User: The target is a CENP-V/GFA domain-containing protein from leotiomyceta: MTTGGCLCGNLKYSFDGEPVGVATCHCIPCRRTSNSTHSHNLLVPAPAFKSLGGTPKSWSRAGDSGKPVTSNFCPECGVLCWVTGEAMPGVLIVKAGTLDDLSLVETKYKPKVEIYCRNKFSWLPDVEGAHKFEGSMSG

The starting design is a 70-residue minibinder: PSREQLEYMMEIFAKLFENYPDYYSPEALLDWIAEFFADYFEEDEEARELYEEFREMMRKKEEKYERKKG

In silico complex, binder last:
């Protein structure tokens, strides 16, 4: 069982087992929602995920497929913890920076894929061994 | 899109069903891939054939799971 949450402790979550994927995303929405040059995403099966405490504030937008993508963040401290949507059926995106045990991010949750690399800033090094896709996982 | 992207998505979806067979529908997962790779399948016959092999494999896994349940 892996746990995480926001900065102030209001939002808490867990997931069982392992993510089915680990990726960086260089799309413009991820830059804005993560306030960074990219996001670091854990692809977690919905039945493995539990919200353990707090009520997120949610905000939705249309994704590239035209289907909604919903950001779930702490209403108190503003940290984005997970994303839900129809971009991939029944999978949540957990933001790796919100894990309680960041040694997992250093080790087994090192990204395996980098997506939207057409937007990747040229001064960012490649993640060694990761597959690079110009767009989403499907193109 | 690329063959590598298609193979990666197929790997993910196989894991989703194998780990949570009561939650994920192989038909729904297959339809999702077909929707997102439709243009690629028109351009690349080998990719389309790979998808059809995966589709058959997933249906056999579903049949095997349903037999074990019954």
């Amino acid at each position: 069982m892996t746990t995480g949450g926001c900065l102030c402790g209001n939002l808490k979550y867990s997931f069982d087992g392992e993510p089915v994927g680990v990726a960086t995303c260089h799309c413009i929405p991820c830059r804005r929602t993560s306030n960074s040059t990219h996001s670091h995403n854990l692809l977690v099966p919905a039945p493995a995920f539990k919200s353990l405490g707090g009520t997120p504030k949610s905000w939705s937008r249309a994704g590239d497929s035209g289907k909604p993508v919903t950001s779930n963040f702490c209403p108190e401290c503003g940290v984005l913890c997970w994303v839900t949507g129809e971009a991939m059926p029944g999978v949540l995106i957990v933001k790796a920076g919100t894990l309680d045990d960041l040694s997992l991010v250093e080790t087994k949750y090192k990204p395996k894929v980098e997506i939207y690399c057409r937007n990747k800033f040229s001064w960012l090094p490649d993640v060694e061994g990761a597959h690079k896709f110009e767009g989403s996982m499907s193109g | 899109p690329s063959r590598e992207q298609l193979e990666y998505m197929m790997e993910i979806f196989a894991k989703l069903f194998e780990n949570y067979p009561d939650y994920y529908s192989p038909e729904a997962l297959l339809d999702w891939i077909a929707e997102f790779f439709a243009d690629y399948f028109e351009e690349d016959e080998e990719a389309r054939e790979l998808y059809e092999e995966f589709r058959e494999m997933m249906r056999k896994k579903e049949e095997k799971y349903e037999r074990k349940k019954g």

How does it sit?

Advisor: Its first helix lies across target V20, M88, V113, F133 and M137. The following loop meets target P45 through A48, and the second helix reaches target A87, P89 and S138. All structures and outcomes here are predictions, with no experimental measurements behind them.

User: Explain what Q5F, Y23F and Y24A together do to binding.

Advisor: First-helix Q5 touches target F133 and hydrogen-bonds to the S136 backbone. Loop residues Y23 and Y24 lie against target P47, with Y24 bonding to the A46 and G90 backbones. The mutations greatly impair predicted binding. No reliable pose emerges, and their effects cannot be separated.

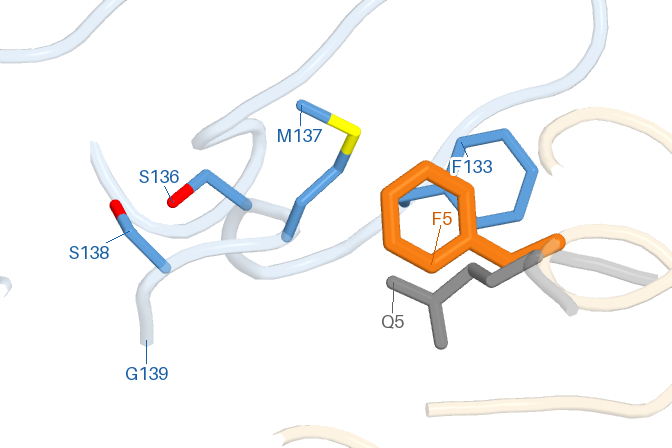
Q5F beside target F133 and S136, with the old side chain gray, the new one orange and target residues blue. Each close-up shows one of several predicted models, with close polar atoms joined by dashes; the discussion ignores those that don't recur across predictions.

User: What consequence does Y24S alone have?

Advisor: Besides making those hydrogen bonds, Y24 covers target P45, P47 and G90. Predicted binding becomes far weaker, without a dependable pose. Serine keeps a hydroxyl but probably lacks the reach and surface to replace tyrosine.

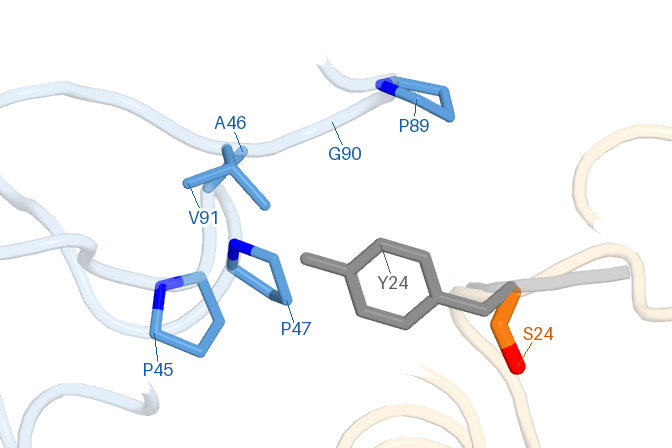
Y24S overlaid on the earlier pose, near target P45, A46, P47 and G90.

User: What would you expect from P1G?

Advisor: The binder's terminal proline grazes target S138 and G139. Expect roughly unchanged binding. Glycine only brushes target F133, apparently trading one marginal contact for another. The starting design remains the incumbent, the best so far.

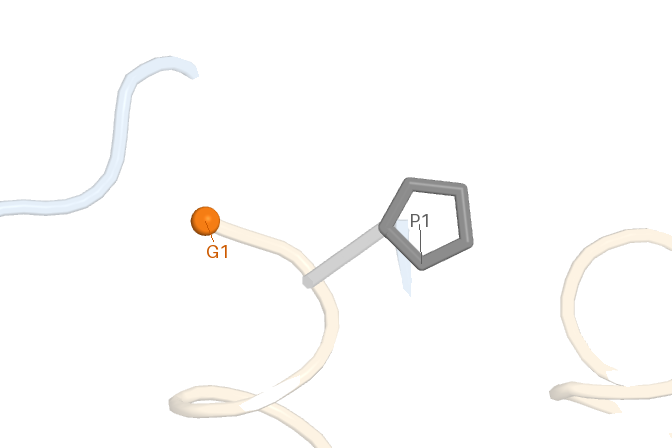
P1G, with the old binder overlaid on the new pose.

User: In which direction does Y23I push binding?

Advisor: Y23 rests on target A46 and P47. The prediction moves sharply downward, leaving placement uncertain. Branched isoleucine may be a poor substitute for a flat ring against proline.

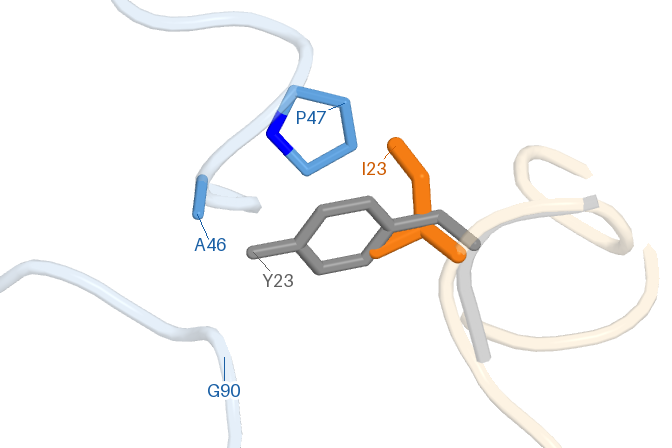
Y23I overlaid on the earlier pose, beside target A46 and P47.

User: Evaluate I12P, F36D and F37V together: better binder, worse or equivalent?

Advisor: First-helix I12 contacts target V20, while second-helix F36 and F37 contact target S138. A far worse binder is predicted. P12 still meets target V20, but D36 and V37 scarcely reach S138. First-helix contacts also shift, with Y8 losing target M137 and M9 losing target M88. Helix strain from proline and reduced packing could both contribute.

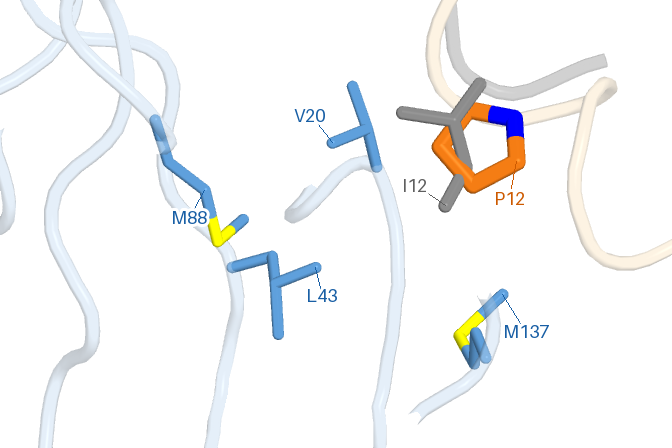
I12P near target V20, L43 and M88.

User: Where does the L16Y, L29S and F36Y variant land relative to the incumbent?

Advisor: First-helix L16 nestles among target V20, P45 and V91. Second-helix L29 skims target P89, and F36 meets target S138. The variant is predicted to land far below, with no trustworthy pose. Tyrosine may crowd leucine's hydrophobic site, though that mutation is not isolated.

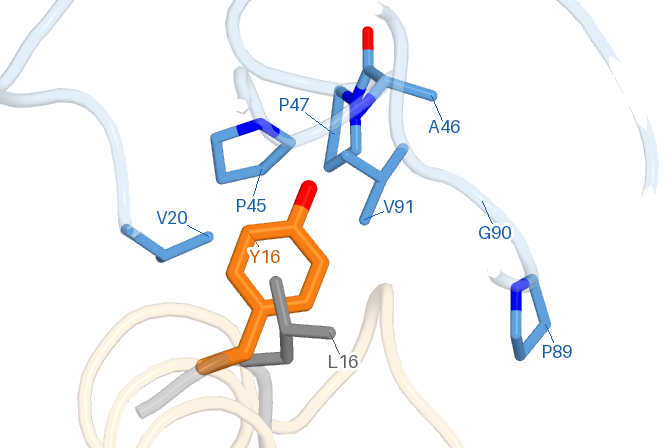
L16Y overlaid on the earlier pose, among target V20, P45 and V91.

User: Explain what F36M does.

Advisor: F36 leans on target S138. The mutation enhances predicted binding, making this the incumbent. M36 keeps that contact, while binder K15 gains target V20 and binder F13 loses target P89. Flexible methionine may let the helices settle more comfortably.

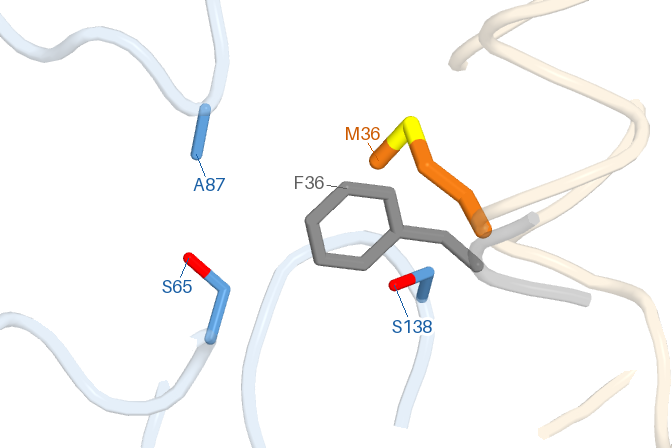
F36M near target S65, A87 and S138.

User: What follows from Q5L, Y8S and Y24F?

Advisor: Q5 bonds to target S136, first-helix Y8 lies against target V113 and M137, and Y24 bonds to target A46 and G90. Computed binding becomes much weaker, and the pose is unresolved. Removing the polar groups of Q5 and Y24, or the ring of Y8, could explain it.

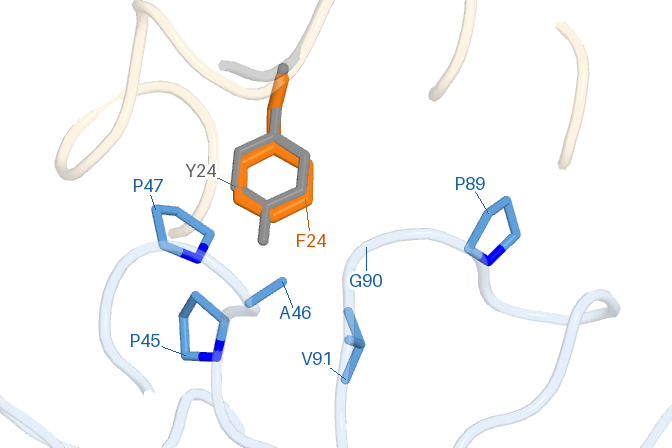
Y24F overlaid on the earlier pose, near target A46 and G90.

User: What would you expect from F13M, Y20W and Y23N?

Advisor: First-helix F13 now only grazes target M88. In the loop, Y20 covers target P45, P47 and A48, and Y23 covers target A46 and P47. Expect much weaker binding. No reliable placement emerges. Losing the Y23 ring is a plausible cause, given Y23I, but the other mutations may contribute.

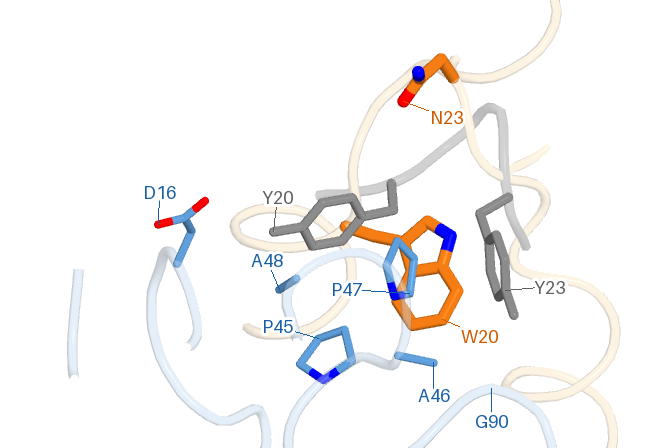
Y20W and Y23N beside target P45 through A48.

User: Which way do Y20H and W32L push binding?

Advisor: Y20 sits on that proline-rich patch. Second-helix W32 contacts target A87, M88 and P89, bonding to the A87 backbone. Predicted binding moves upward, and both mutations join M36 in the incumbent. H20 preserves tyrosine's contacts, while L32 keeps only target P89. Smaller side chains may fit more easily, but the contacts do not explain the gain.

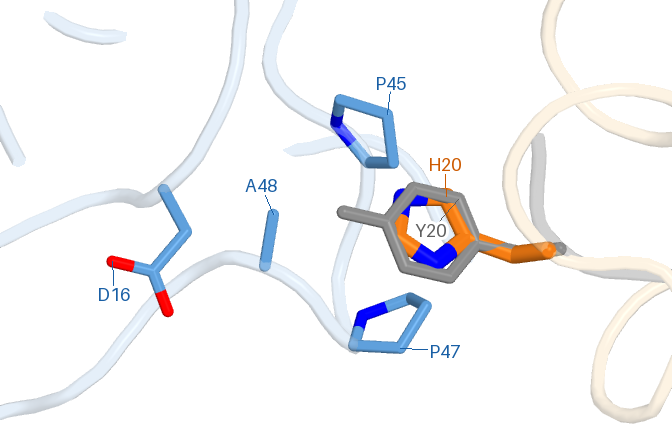
Y20H beside target P45, P47 and A48.

User: Evaluate Q5V with L16V: better, worse or equivalent?

Advisor: Q5 meets target F133, S136 and M137, and L16 sits among target V20, P45 and V91. A much worse binder is predicted, with uncertain placement. Valine is shorter than either, cannot form side-chain hydrogen bonds and is less suited to helices, any of which might matter.

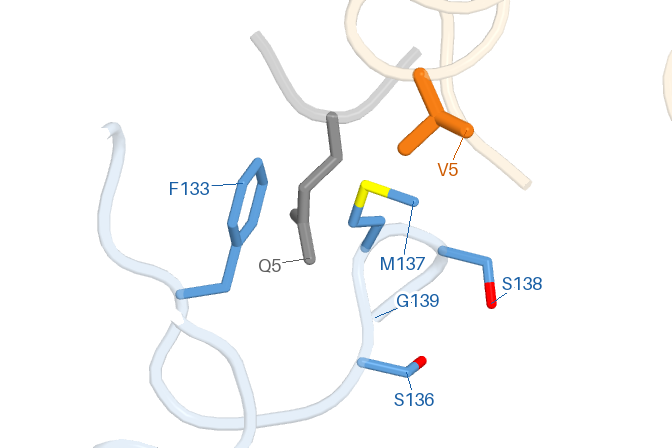
Q5V near target F133, S136 and M137.

User: Where does A38R with E42R land?

Advisor: Neither second-helix residue steadily contacts the target. Predicted binding is on par, so the incumbent stays. The arginines find no lasting target partner either, probably explaining why the charge change matters little.

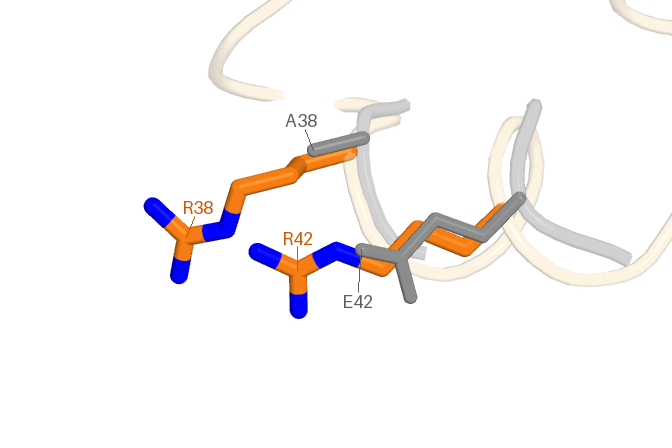
A38R and E42R on the binder.

User: Explain what P1G, N19Q and I33L do together.

Advisor: P1 brushes target S138, first-helix N19 brushes target V20, and second-helix I33 has no steady target contact. They enhance modelled binding, and all enter the incumbent. G1 forms a backbone-to-backbone hydrogen bond with target S138, which binder Q5 now also touches. Q19 skims target E18, V20 and P45, while L33 stays off the interface. The new bond may help, but P1G alone is neutral in the starting design, so glycine cannot take sole credit.

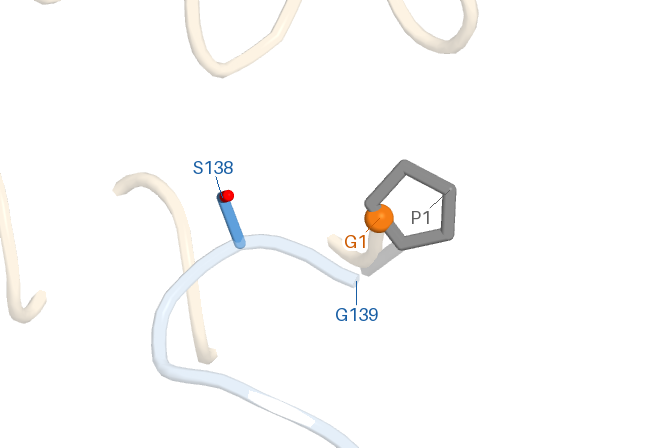
P1G beside target S138 and G139.

User: What consequence do E4D, F13W and H20R have?

Advisor: First-helix E4 bonds to target H131 and touches F133. Binder F13 grazes target M88, and H20 covers target P45, P47 and A48. Predicted binding becomes far weaker. The shorter D4 loses the bond, W13 presses against target M88, and R20 bonds to the target P47 backbone but leaves P45. Binder G1 also loses its bond, and Y23 loses target A46. These losses seemingly outweigh the gains, which include a bond from Q19 to target E18.

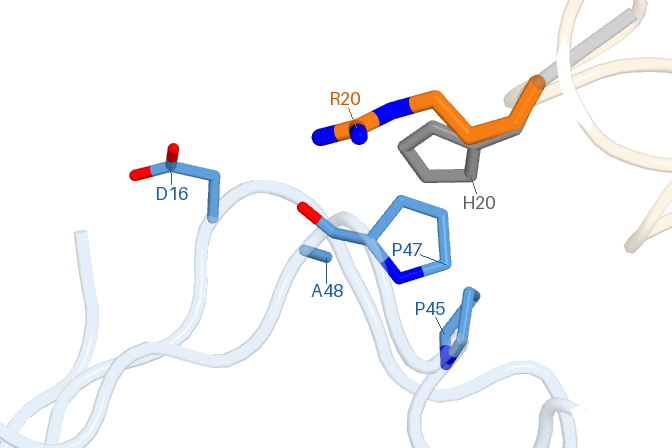
H20R near target P45, P47 and A48.

User: What would you expect from G1L?

Advisor: G1 bonds through its backbone to target S138. Expect weaker binding. Leucine rests against target S138 and G139, but the bond disappears, as does binder Q5's contact with S138. In this setting, glycine probably allows a more suitable backbone approach.

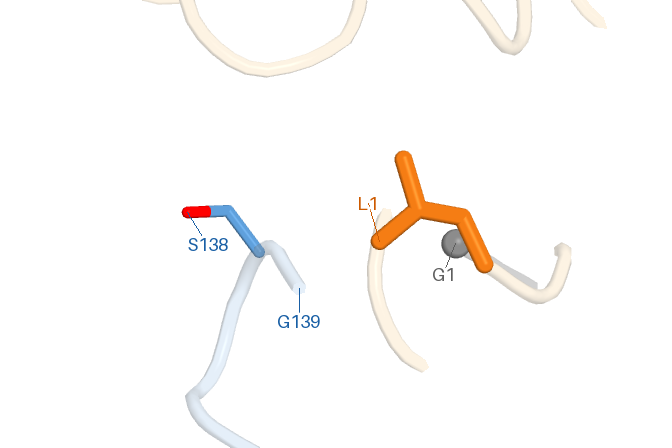
G1L beside target S138 and G139.

User: In which direction do Y8F and K68R push binding?

Advisor: Y8 contacts target V113 and M137, while third-helix K68 has no steady target partner. Predicted binding stays put, and neither mutation is kept. F8 retains those contacts and adds target K112 and H131, while R68 remains off the interface. The ring at position 8 seems more important than its hydroxyl.

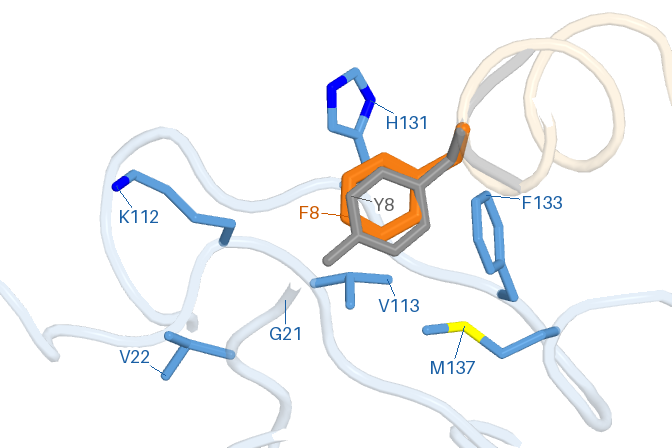
Y8F among target K112, V113, H131 and M137.

User: Which design comes out best, and what does this target want?

Advisor: The best carries P1G, N19Q, Y20H, W32L, I33L and F36M: GSREQLEYMMEIFAKLFEQHPDYYSPEALLDLLAEMFADYFEEDEEARELYEEFREMMRKKEEKYERKKG

It is predicted to bind far better than the start. Its confidently modelled interface also includes a salt bridge from binder E35 to target K67 and a hydrogen bond from the M36 backbone to target S138.

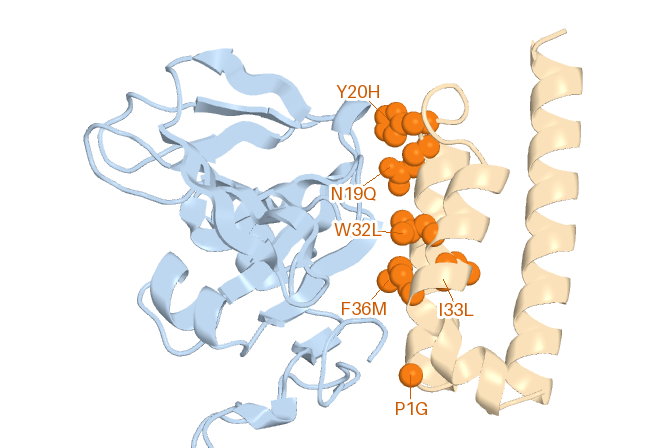
The final complex, with the target pale blue, the binder pale orange and side chains differing from the start as orange spheres.

The predictions favor binder rings around target P45 through A48: tyrosine at 24 for packing and backbone hydrogen bonds, tyrosine at 23, and histidine or tyrosine at 20. Single mutations support 23 and 24 most directly.

Along the first helix, they favor a ring at 8 and hydrophobic M9, I12 and L16, with polar E4 and Q5 reaching target H131 and S136, though this rests on contacts and combined mutations. Near target S138, they favor methionine over phenylalanine at 36, beside the retained F37, and glycine over leucine at 1.

They argue against serine at 24 or isoleucine at 23 and, less certainly, against proline in the first helix, resizing L16 or shortening E4. Adding positive charge away from the interface brings no predicted benefit.